A binder at this site on bacterial holo-[acyl-carrier-protein] synthase faced a mixed chemical problem: a helix and neighboring strands in which charged side chains, which favor water or polar partners, lay among hydrophobic ones, which favor burial. The binder was a nanobody, and both chains are numbered sequentially, without an antibody numbering scheme.

Target sequence: MITGIGVDIIQLRRIKNAIERWQERFISRVYTQGEINYCRRQKMEFIHFAARFAAKEATMKALGRRVGWENIEIINDERGKPSIKLSDGVRGVAMEQQAEKIFLSLSHDGAYAIAQVVTTK

Starting nanobody: EVQLVESGGGLVQPGGSLRLSCAASDYSLSNAVVGWYRQAPGKGREFVAAITGSGRTYYADSVKGRFTISRDNSKNTVYLQMNSLRAEDTAVYYCAASLESEPLQLYWGQGTQVTVSS

In silico complex, binder last:
């Protein structure tokens, strides 16, 4: 049974501009160190930063609750499949909402990145 | 494999109290988010209370002020103190845990019966 759904679409240029203007102030506010390390190893890092931003926003929409961006971490397995790791407090929010599982899909095309998040029982 | 064992259920009169315990073997709950859910006959499972590893607590509106969730990491146990019990609190109570080291997924206990009746 679906308990929540969230979608977010973001322009890559918006993330690129935020990083160029605010540098580490923006990056450290939004991303975990693990995410920063992952994105900076990638050939087209701004795509990965944007996808993660969209995923965090989509997660907050699925949970119906604003939380700090760093409390939602996108991780990748050995095959590159993304998934969501939640901080202690956000796992508490999920449990309160009976969200037992969380699923993520990412895509990008041209100037945009999109993320969809579904939570289920 | 994580195994959660609930205890402390039973028959109690309205207005009475019970303390439920949820213990784990072979896994530390100290960093887990642990919660209680309940299911009455013919109804869906509903959230009761949760406590995070850092000690933050959450309560369903129906139990606020009457139930208290707590943890004792030295005993690897989470407690649900249930006071001022009502007939509507009658249900099977399940402990559930969300582990820090894994994707969001709940591990469930077998359940313990709480019956509030005269």
């Amino acid at each position: 049974m679906i308990t929540g759904i969230g979608v977010d679409i973001i322009q890559l240029r918006r993330i690129k501009n935020a990083i160029e203007r605010w540098q580490e102030r923006f990056i450290s506010r939004v991303y975990t160190q693990g995410e920063i390390n992952y994105c900076r190893r990638q050939k087209m890092e701004f795509i990965h930063f944007a996808a993660r931003f969209a995923a965090k926003e989509a997660t907050m929409k699925a949970l119906g609750r604003r939380v700090g961006w760093e409390n939602i971490e996108i991780i990748n397995d050995e095959r590159g499949k993304p998934s969501i790791k939640l901080s202690d407090g956000v796992r508490g929010v999920a449990m309160e909402q009976q969200a037992e599982k969380i699923f993520l899909s990412l895509s990008h095309d041209g100037a945009y990145a999109i993320a969809q998040v579904v939570t289920t029982k | 494999e994580v195994q959660l064992v609930e205890s402390g259920g039973g028959l109690v009169q309205p207005g009475g109290s019970l303390r439920l315990s949820c213990a784990a073997s072979d896994y530390s709950l100290s960093n887990a988010v642990v919660g209680w859910y309940r299911q009455a006959p013919g109804k869906g499972r509903e959230f009761v209370a949760a406590i995070t590893g850092s000690g933050r607590t959450y309560y369903a509106d129906s139990v606020k002020g009457r139930f208290t969730i707590s943890r004792d990491n030295s005993k690897n146990t989470v407690y649900l103190q249930m006071n001022s019990l009502r007939a509507e609190d009658t249900a099977v109570y399940y402990c559930a845990a969300s582990l820090e080291s894994e994707p969001l997924q709940l591990y469930w206990g077998q359940g313990t019966q709480v019956t509030v009746s005269s």

At the start, the binder's CDR2 hydrogen-bonded to target Asp88, its CDR1 and framework covered Met95, and its CDR3 reached Arg91 and the strand bearing Glu100. All structures and outcomes here were computed, so they are predictions of binding and not measurements. Each variant was made from, and compared with, the best design so far, called the baseline.

## Variant 1: G53A

G53A, in CDR2, ranked higher and became the baseline. Ala53 kept the backbone hydrogen bond that glycine had made to target Asp88. No new contact explained the gain, though alanine may have steadied the loop by restricting its backbone.

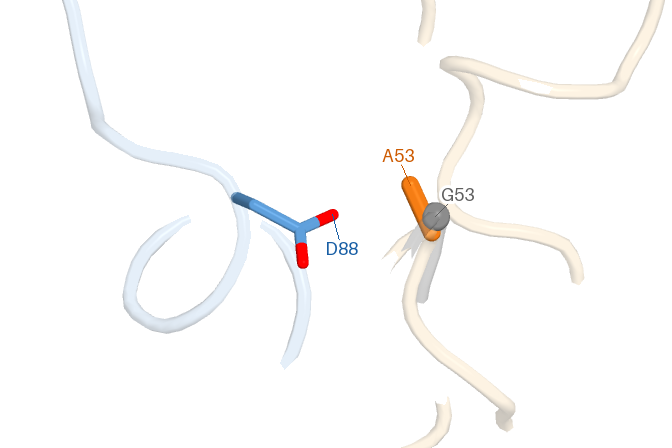
G53A beside target Asp88, with the old side chain gray, the new one orange and target residues blue. Only one of the repeated predictions is pictured each time, with dashes for its possible hydrogen bonds; the description keeps to bonds found in a majority of the models.

## Variant 2: T52R

T52R, also in CDR2, was predicted to weaken binding greatly. Thr52 had hydrogen-bonded to target Asp88 and packed against it. Arginine might have paired with that carboxylate, but the binder adopted a different pose in which Arg52 only grazed target Arg29. The long side chain probably did not fit the original arrangement.

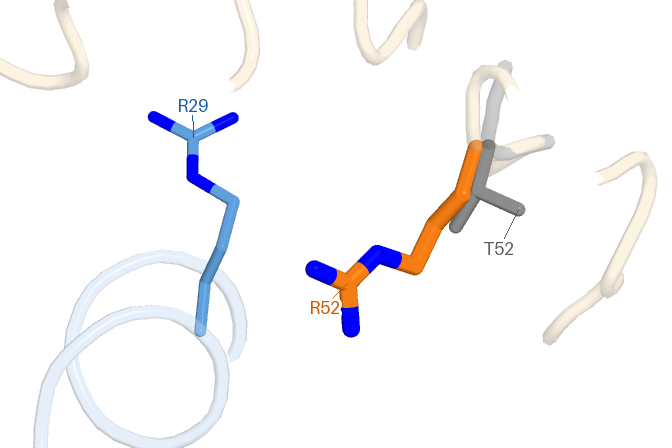
T52R near target Arg29, with the old binder laid onto the new pose.

## Variant 3: A50F, Y58R, E102M

Combining A50F and Y58R in CDR2 with E102M in CDR3 left the ranking about level, and none was kept. Phe50 lay against target Gly92 and Glu96, where alanine had touched Met95. Arg58 formed a salt bridge with Glu96 but lacked tyrosine's hydrogen bond to the Gly89 backbone. Met102 contacted target Ser83, Ile84 and Lys85 in place of Ile75. Gains and losses may have cancelled.

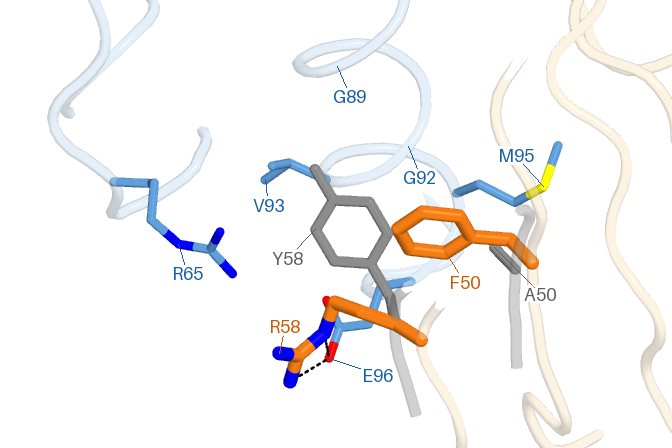
Y58R and A50F with target Gly89, Gly92, Met95 and Glu96.

## Variant 4: A53P

With A53P in CDR2, the modelled interface deteriorated sharply. Proline has no amide hydrogen to donate, and it merely rested against target Asp88 where alanine's backbone had bonded. Binder Thr52 and Ser54 lost their hydrogen bonds to Asp88 too, suggesting that the loop held the carboxylate as a unit.

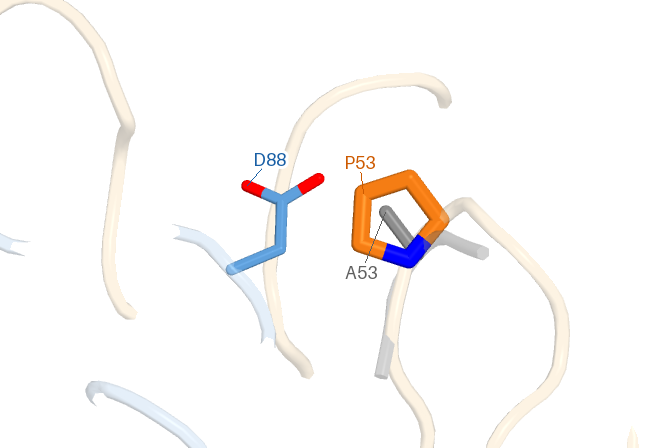
A53P beside target Asp88.

## Variant 5: S98W

The CDR3 mutation S98W came out behind in the prediction. Serine's side chain had hydrogen-bonded to target Arg91. Tryptophan bonded to it through the backbone instead and spread over Ala94, Met95, Glu100 and Ile102. Meanwhile binder Leu104 lost contact with Arg91, and Tyr58 lost its bond to target Gly89, so the bulky ring may have displaced useful neighbors.

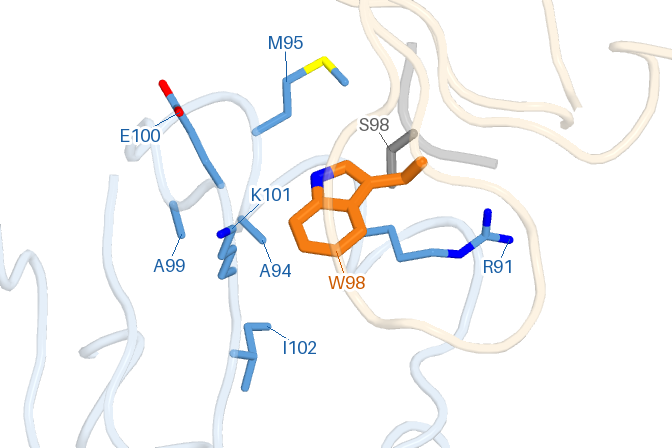
S98W among target Arg91, Ala94, Met95, Glu100 and Ile102.

## Variant 6: V33S

Predicted affinity decreased with V33S in CDR1. Valine had packed against target Asp88, Arg91 and Met95, all of which serine scarcely reached, and binder Asn31 lost its backbone bond to Arg91. A branched hydrophobic group probably suited the methionine and the aliphatic stem of the arginine better than a small hydroxyl did.

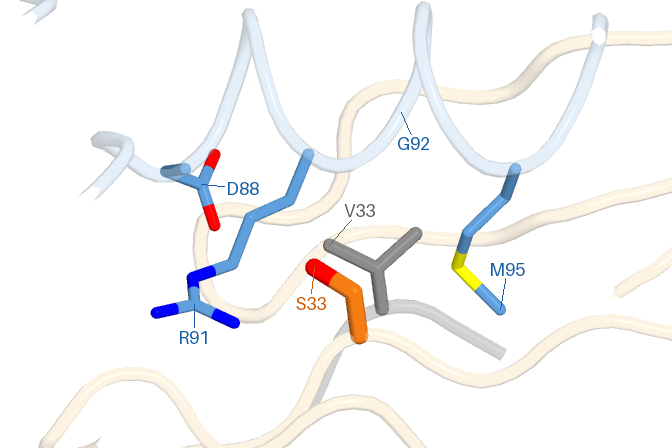
V33S with target Asp88, Arg91 and Met95.

## Variant 7: A53S, S98A, E100R

A variant carrying A53S in CDR2 and S98A and E100R in CDR3 ranked lower. Ser53 added a side-chain hydrogen bond to target Asp88, while Ala98 traded serine's bond to Arg91 for a backbone one and touched Met95. Binder position 100 stayed at the fringe of target Lys85 and Arg91, though its new positive charge may have been unwelcome there. No single mutation could be blamed.

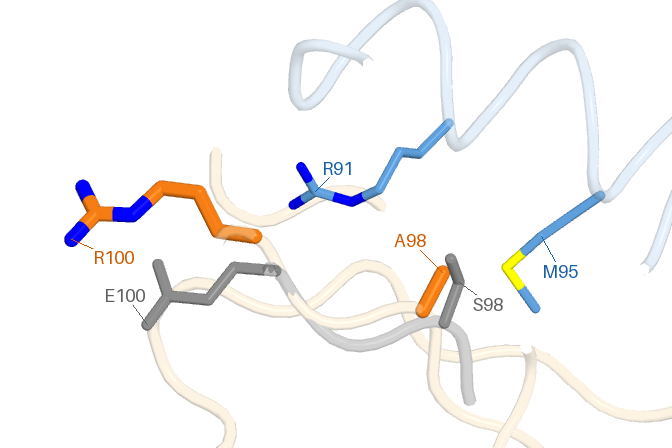
S98A and E100R with target Arg91 and Met95.

## Variant 8: S54Y

S54Y, in CDR2, made little difference to predicted binding and was not kept. Tyrosine preserved the backbone hydrogen bond to target Asp88 and replaced serine's side-chain bond with packing. The serine hydroxyl therefore appeared replaceable.

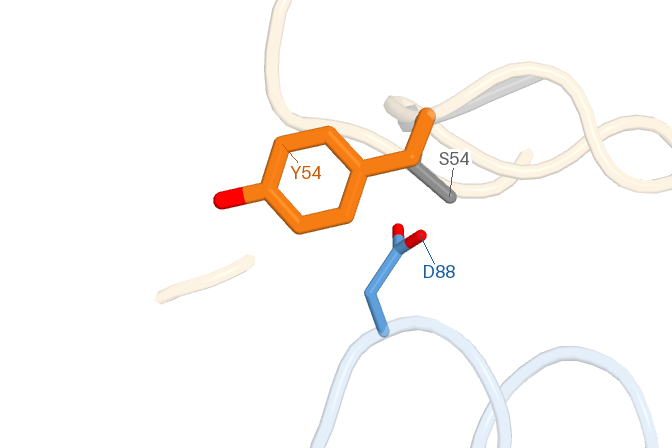
S54Y beside target Asp88.

## Variant 9: T52L

T52L, in CDR2, fell far behind in the prediction. Leucine still packed against target Asp88 but could not supply threonine's hydrogen bond. Binder Ser54 lost its side-chain bond to Asp88, and Tyr58 its bond to target Gly89. Together with T52R, this suggested a need for a compact hydrogen-bond donor here.

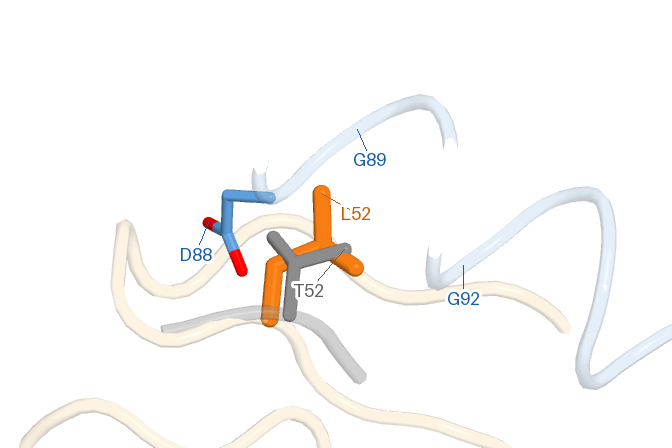
T52L with target Asp88, Gly89 and Gly92.

## Variant 10: L104F

The modelled interface improved with L104F in CDR3, which joined G53A in the baseline. Leucine had sat among target Leu86, Arg91, Glu100, Lys101 and Ile102. Phenylalanine retained those contacts, extended to Ala94 and Ala99, and made a backbone-to-backbone hydrogen bond with Ile84. The ring probably filled this largely hydrophobic patch between helix and strands more completely. Next door, binder Pro103 settled against target Ile75 and Ser83.

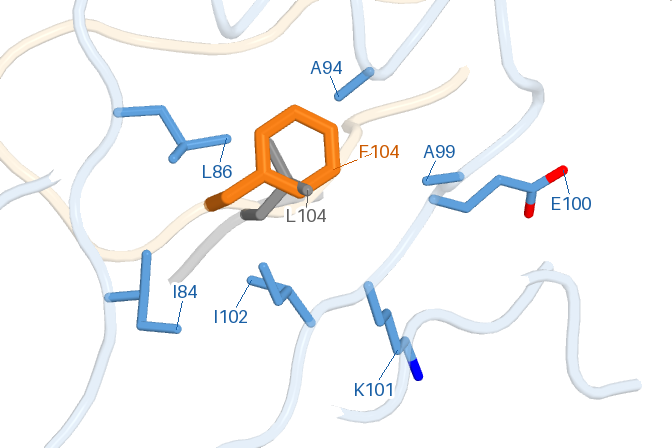
L104F among target Ile84, Leu86, Ala94, Ala99 and Ile102.

## Variant 11: P103W

P103W, in CDR3, was predicted to weaken binding. Proline's packing against target Ile75 and Ser83 disappeared, and tryptophan only brushed Ser83 and Ile84. The indole apparently found no place to lodge on these strands.

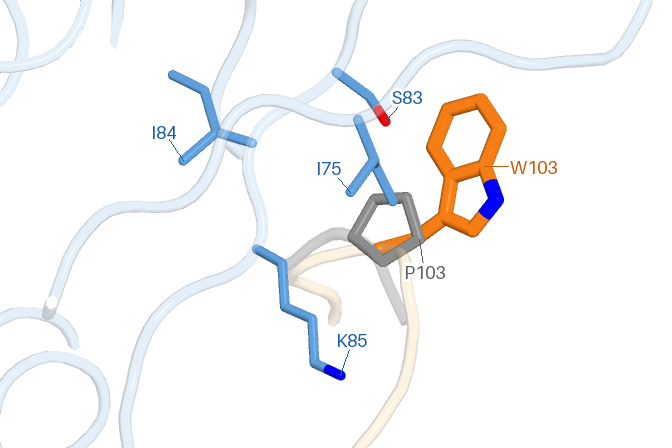
P103W near target Ile75, Ser83 and Ile84.

## Variant 12: L106Y

L106Y, late in CDR3, lowered predicted affinity. Like leucine, tyrosine packed against target Met95 and Glu100, and it added hydrogen bonds to the backbone of Met95 and Ala99. However, leucine's backbone pairing with Glu100 was lost, as was binder Tyr37's packing on Met95. The new bonds seemingly did not repay that disturbance.

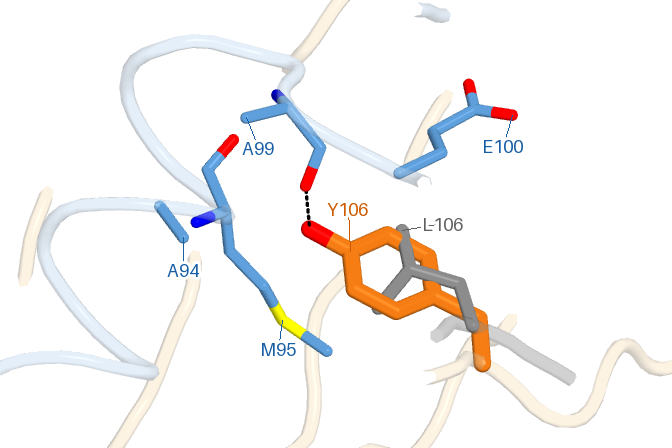
L106Y with target Met95, Ala99 and Glu100.

## Variant 13: R56G

The ranking barely moved with R56G in CDR2, and the baseline stood. Neither arginine nor glycine made a lasting contact with the target, consistent with a side chain that contributed little.

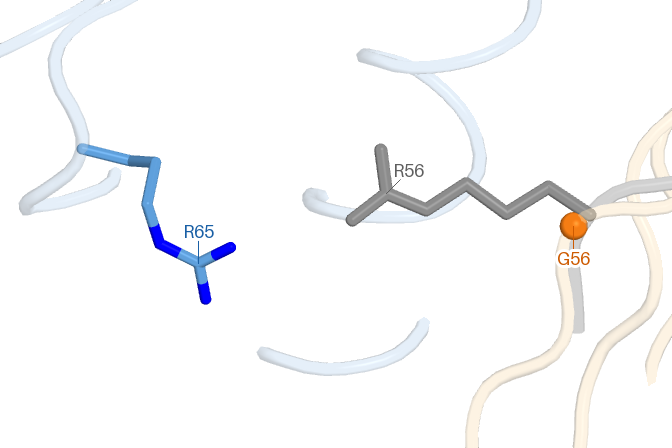
R56G with target Arg65.

## Variant 14: V34I

V34I, in CDR1, was neutral in the prediction and was not adopted. Both residues made only glancing contact with target Met95. That methionine gained packing from binder Ala50 and lost it from Tyr37, perhaps an even exchange.

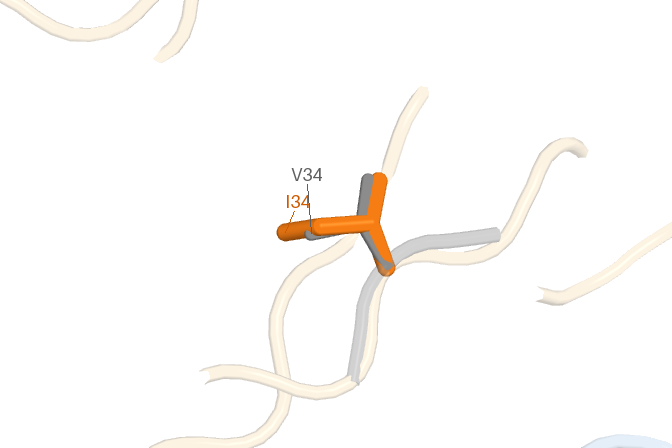
V34I, with no target residue close enough to be drawn.

## Variant 15: Y58L

Predicted affinity was essentially unchanged by Y58L in CDR2, so tyrosine stayed. Leucine still packed against target Gly92 and Glu96 but made no hydrogen bond to the Gly89 backbone. That bond thus seemed dispensable, and its loss alone was unlikely to explain earlier setbacks.

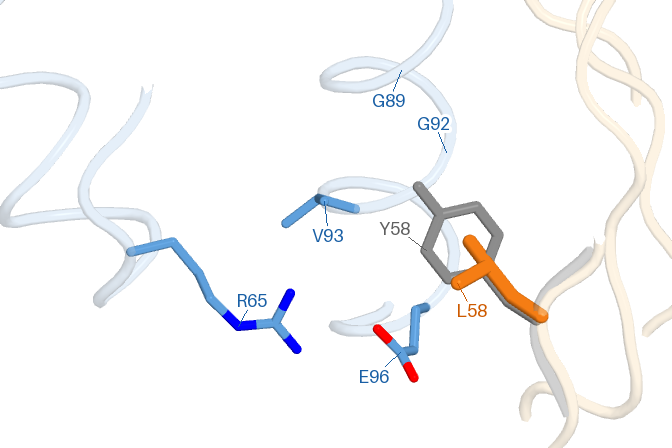
Y58L with target Gly89, Gly92 and Glu96.

## Variant 16: A32T, S101D, P103A

A32T in CDR1, together with S101D and P103A in CDR3, came out ahead in the prediction, and all three entered the baseline. Asp101 formed a salt bridge with target Lys85, which serine had hardly reached. Thr32 stayed peripheral, near target Asp88 and Arg91, and Ala103 gave up proline's packing on Ile75 and Ser83 for lighter contact. Binder Tyr37 lost its hold on Met95. The charge pair was a plausible contributor, but this variant could not apportion credit.

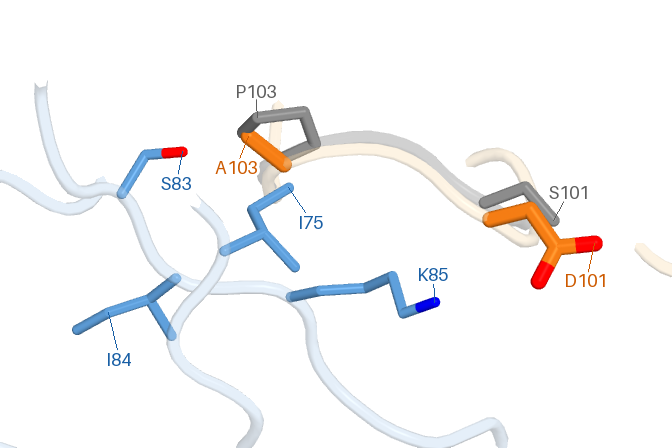
P103A and S101D with target Ile75, Ser83, Ile84 and Lys85.

## Variant 17: G35E

G35E, at the end of CDR1, ranked far lower. Glycine had lain just within reach of target Met95, and with glutamate the model could not place the binder reliably. No contacts could be interpreted, but a charged side chain may have crowded the hydrophobic methionine.

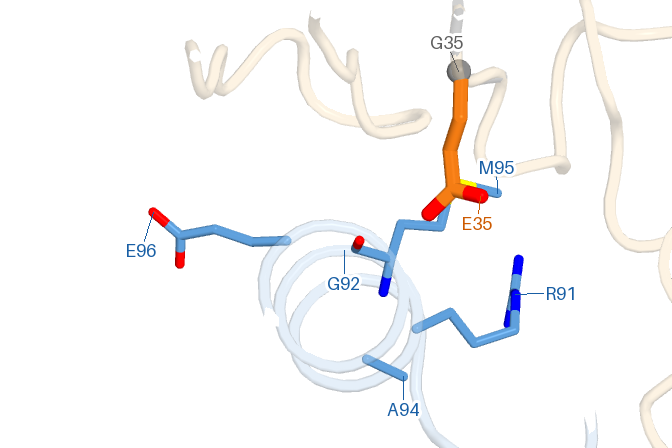
G35E near target Arg91, Met95 and Glu96, with the variant laid onto the earlier design's pose.

## Variant 18: A103P

Restoring the CDR3 proline through A103P was predicted to weaken binding substantially. Alanine had lightly touched target Ile75, Ser83, Ile84 and Lys85, whereas proline grazed only Ile84, and binder Phe104 lost its backbone bond to Ile84. Proline had been compatible with that bond before Thr32 and Asp101 arrived, so its rigidity was probably costly in this particular context.

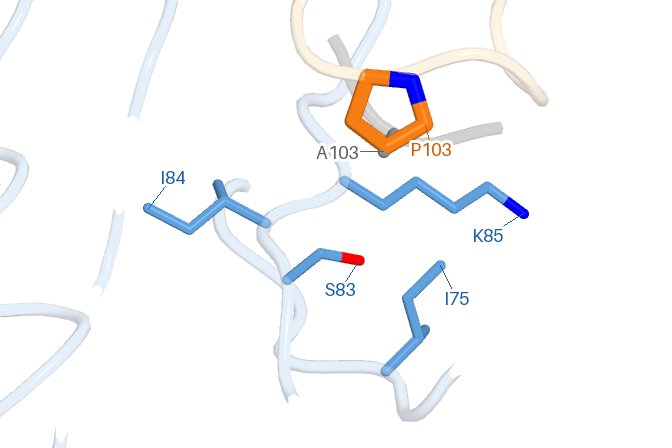
A103P with target Ile75, Ser83, Ile84 and Lys85.

## Variant 19: A53K, Y58L, D101W

The modelled interface deteriorated severely with A53K and Y58L in CDR2 plus D101W in CDR3. No dependable pose emerged. The replaced residues had bonded to target Asp88, Gly89 and Lys85, respectively. Since Y58L alone had been neutral on an earlier baseline, suspicion fell on the long lysine, the removal of the salt bridge, or both.

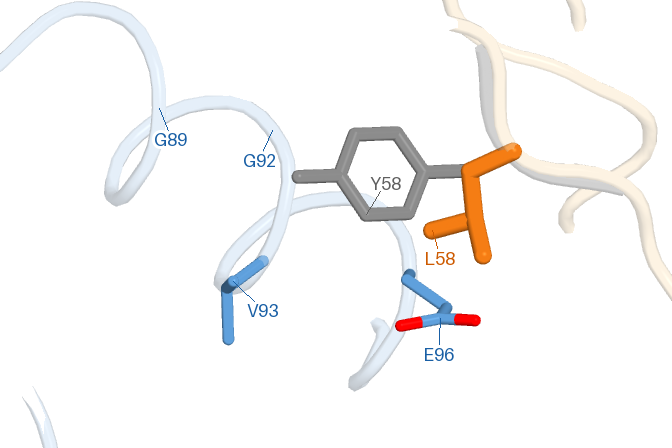
Y58L near target Gly89, Gly92, Val93 and Glu96, with the variant laid onto the earlier design's pose.

## The final design

Variant 16 was the best overall, carrying A32T, G53A, S101D, P103A and L104F. It ranked far higher than the starting nanobody, and its interface was predicted with confidence.

Final sequence: EVQLVESGGGLVQPGGSLRLSCAASDYSLSNTVVGWYRQAPGKGREFVAAITASGRTYYADSVKGRFTISRDNSKNTVYLQMNSLRAEDTAVYYCAASLEDEAFQLYWGQGTQVTVSS

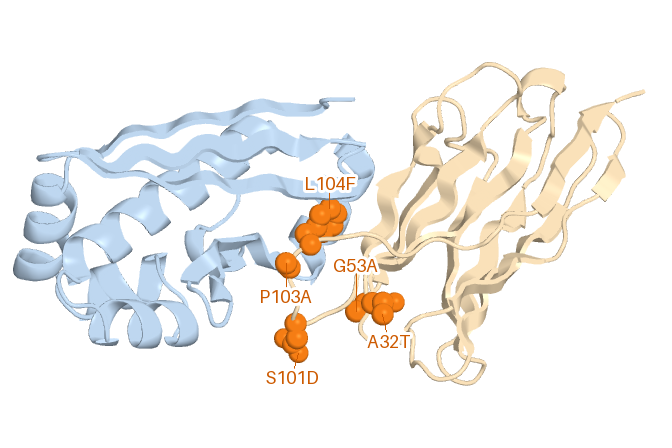
The whole final complex, with the target pale blue, the binder pale orange and side chains that differ from the start as orange spheres.

## What the target wanted

Around target Asp88, the predictions favored a compact donor at binder position 52, alanine at 53, and backbone hydrogen bonds from 53 and 54. Along target Arg91 and Met95, they favored hydrophobic Val33, small polar Ser98, and leucine over tyrosine at 106. Binder Phe104 supplied an aromatic ring for the patch around target Leu86, Ala94 and Ile102, with Ala103 preferred beside it in the final loop. Salt bridges joined binder Asp101 to target Lys85 and framework Arg45 to target Glu100, though neither was tested alone.

Binder positions 34, 54, 56 and 58 tolerated the single substitutions tried. The predictions argued against longer side chains at 52, proline at 53 or in the final loop at 103, tryptophan at 98 or 103, serine at 33, and glutamate in place of Gly35.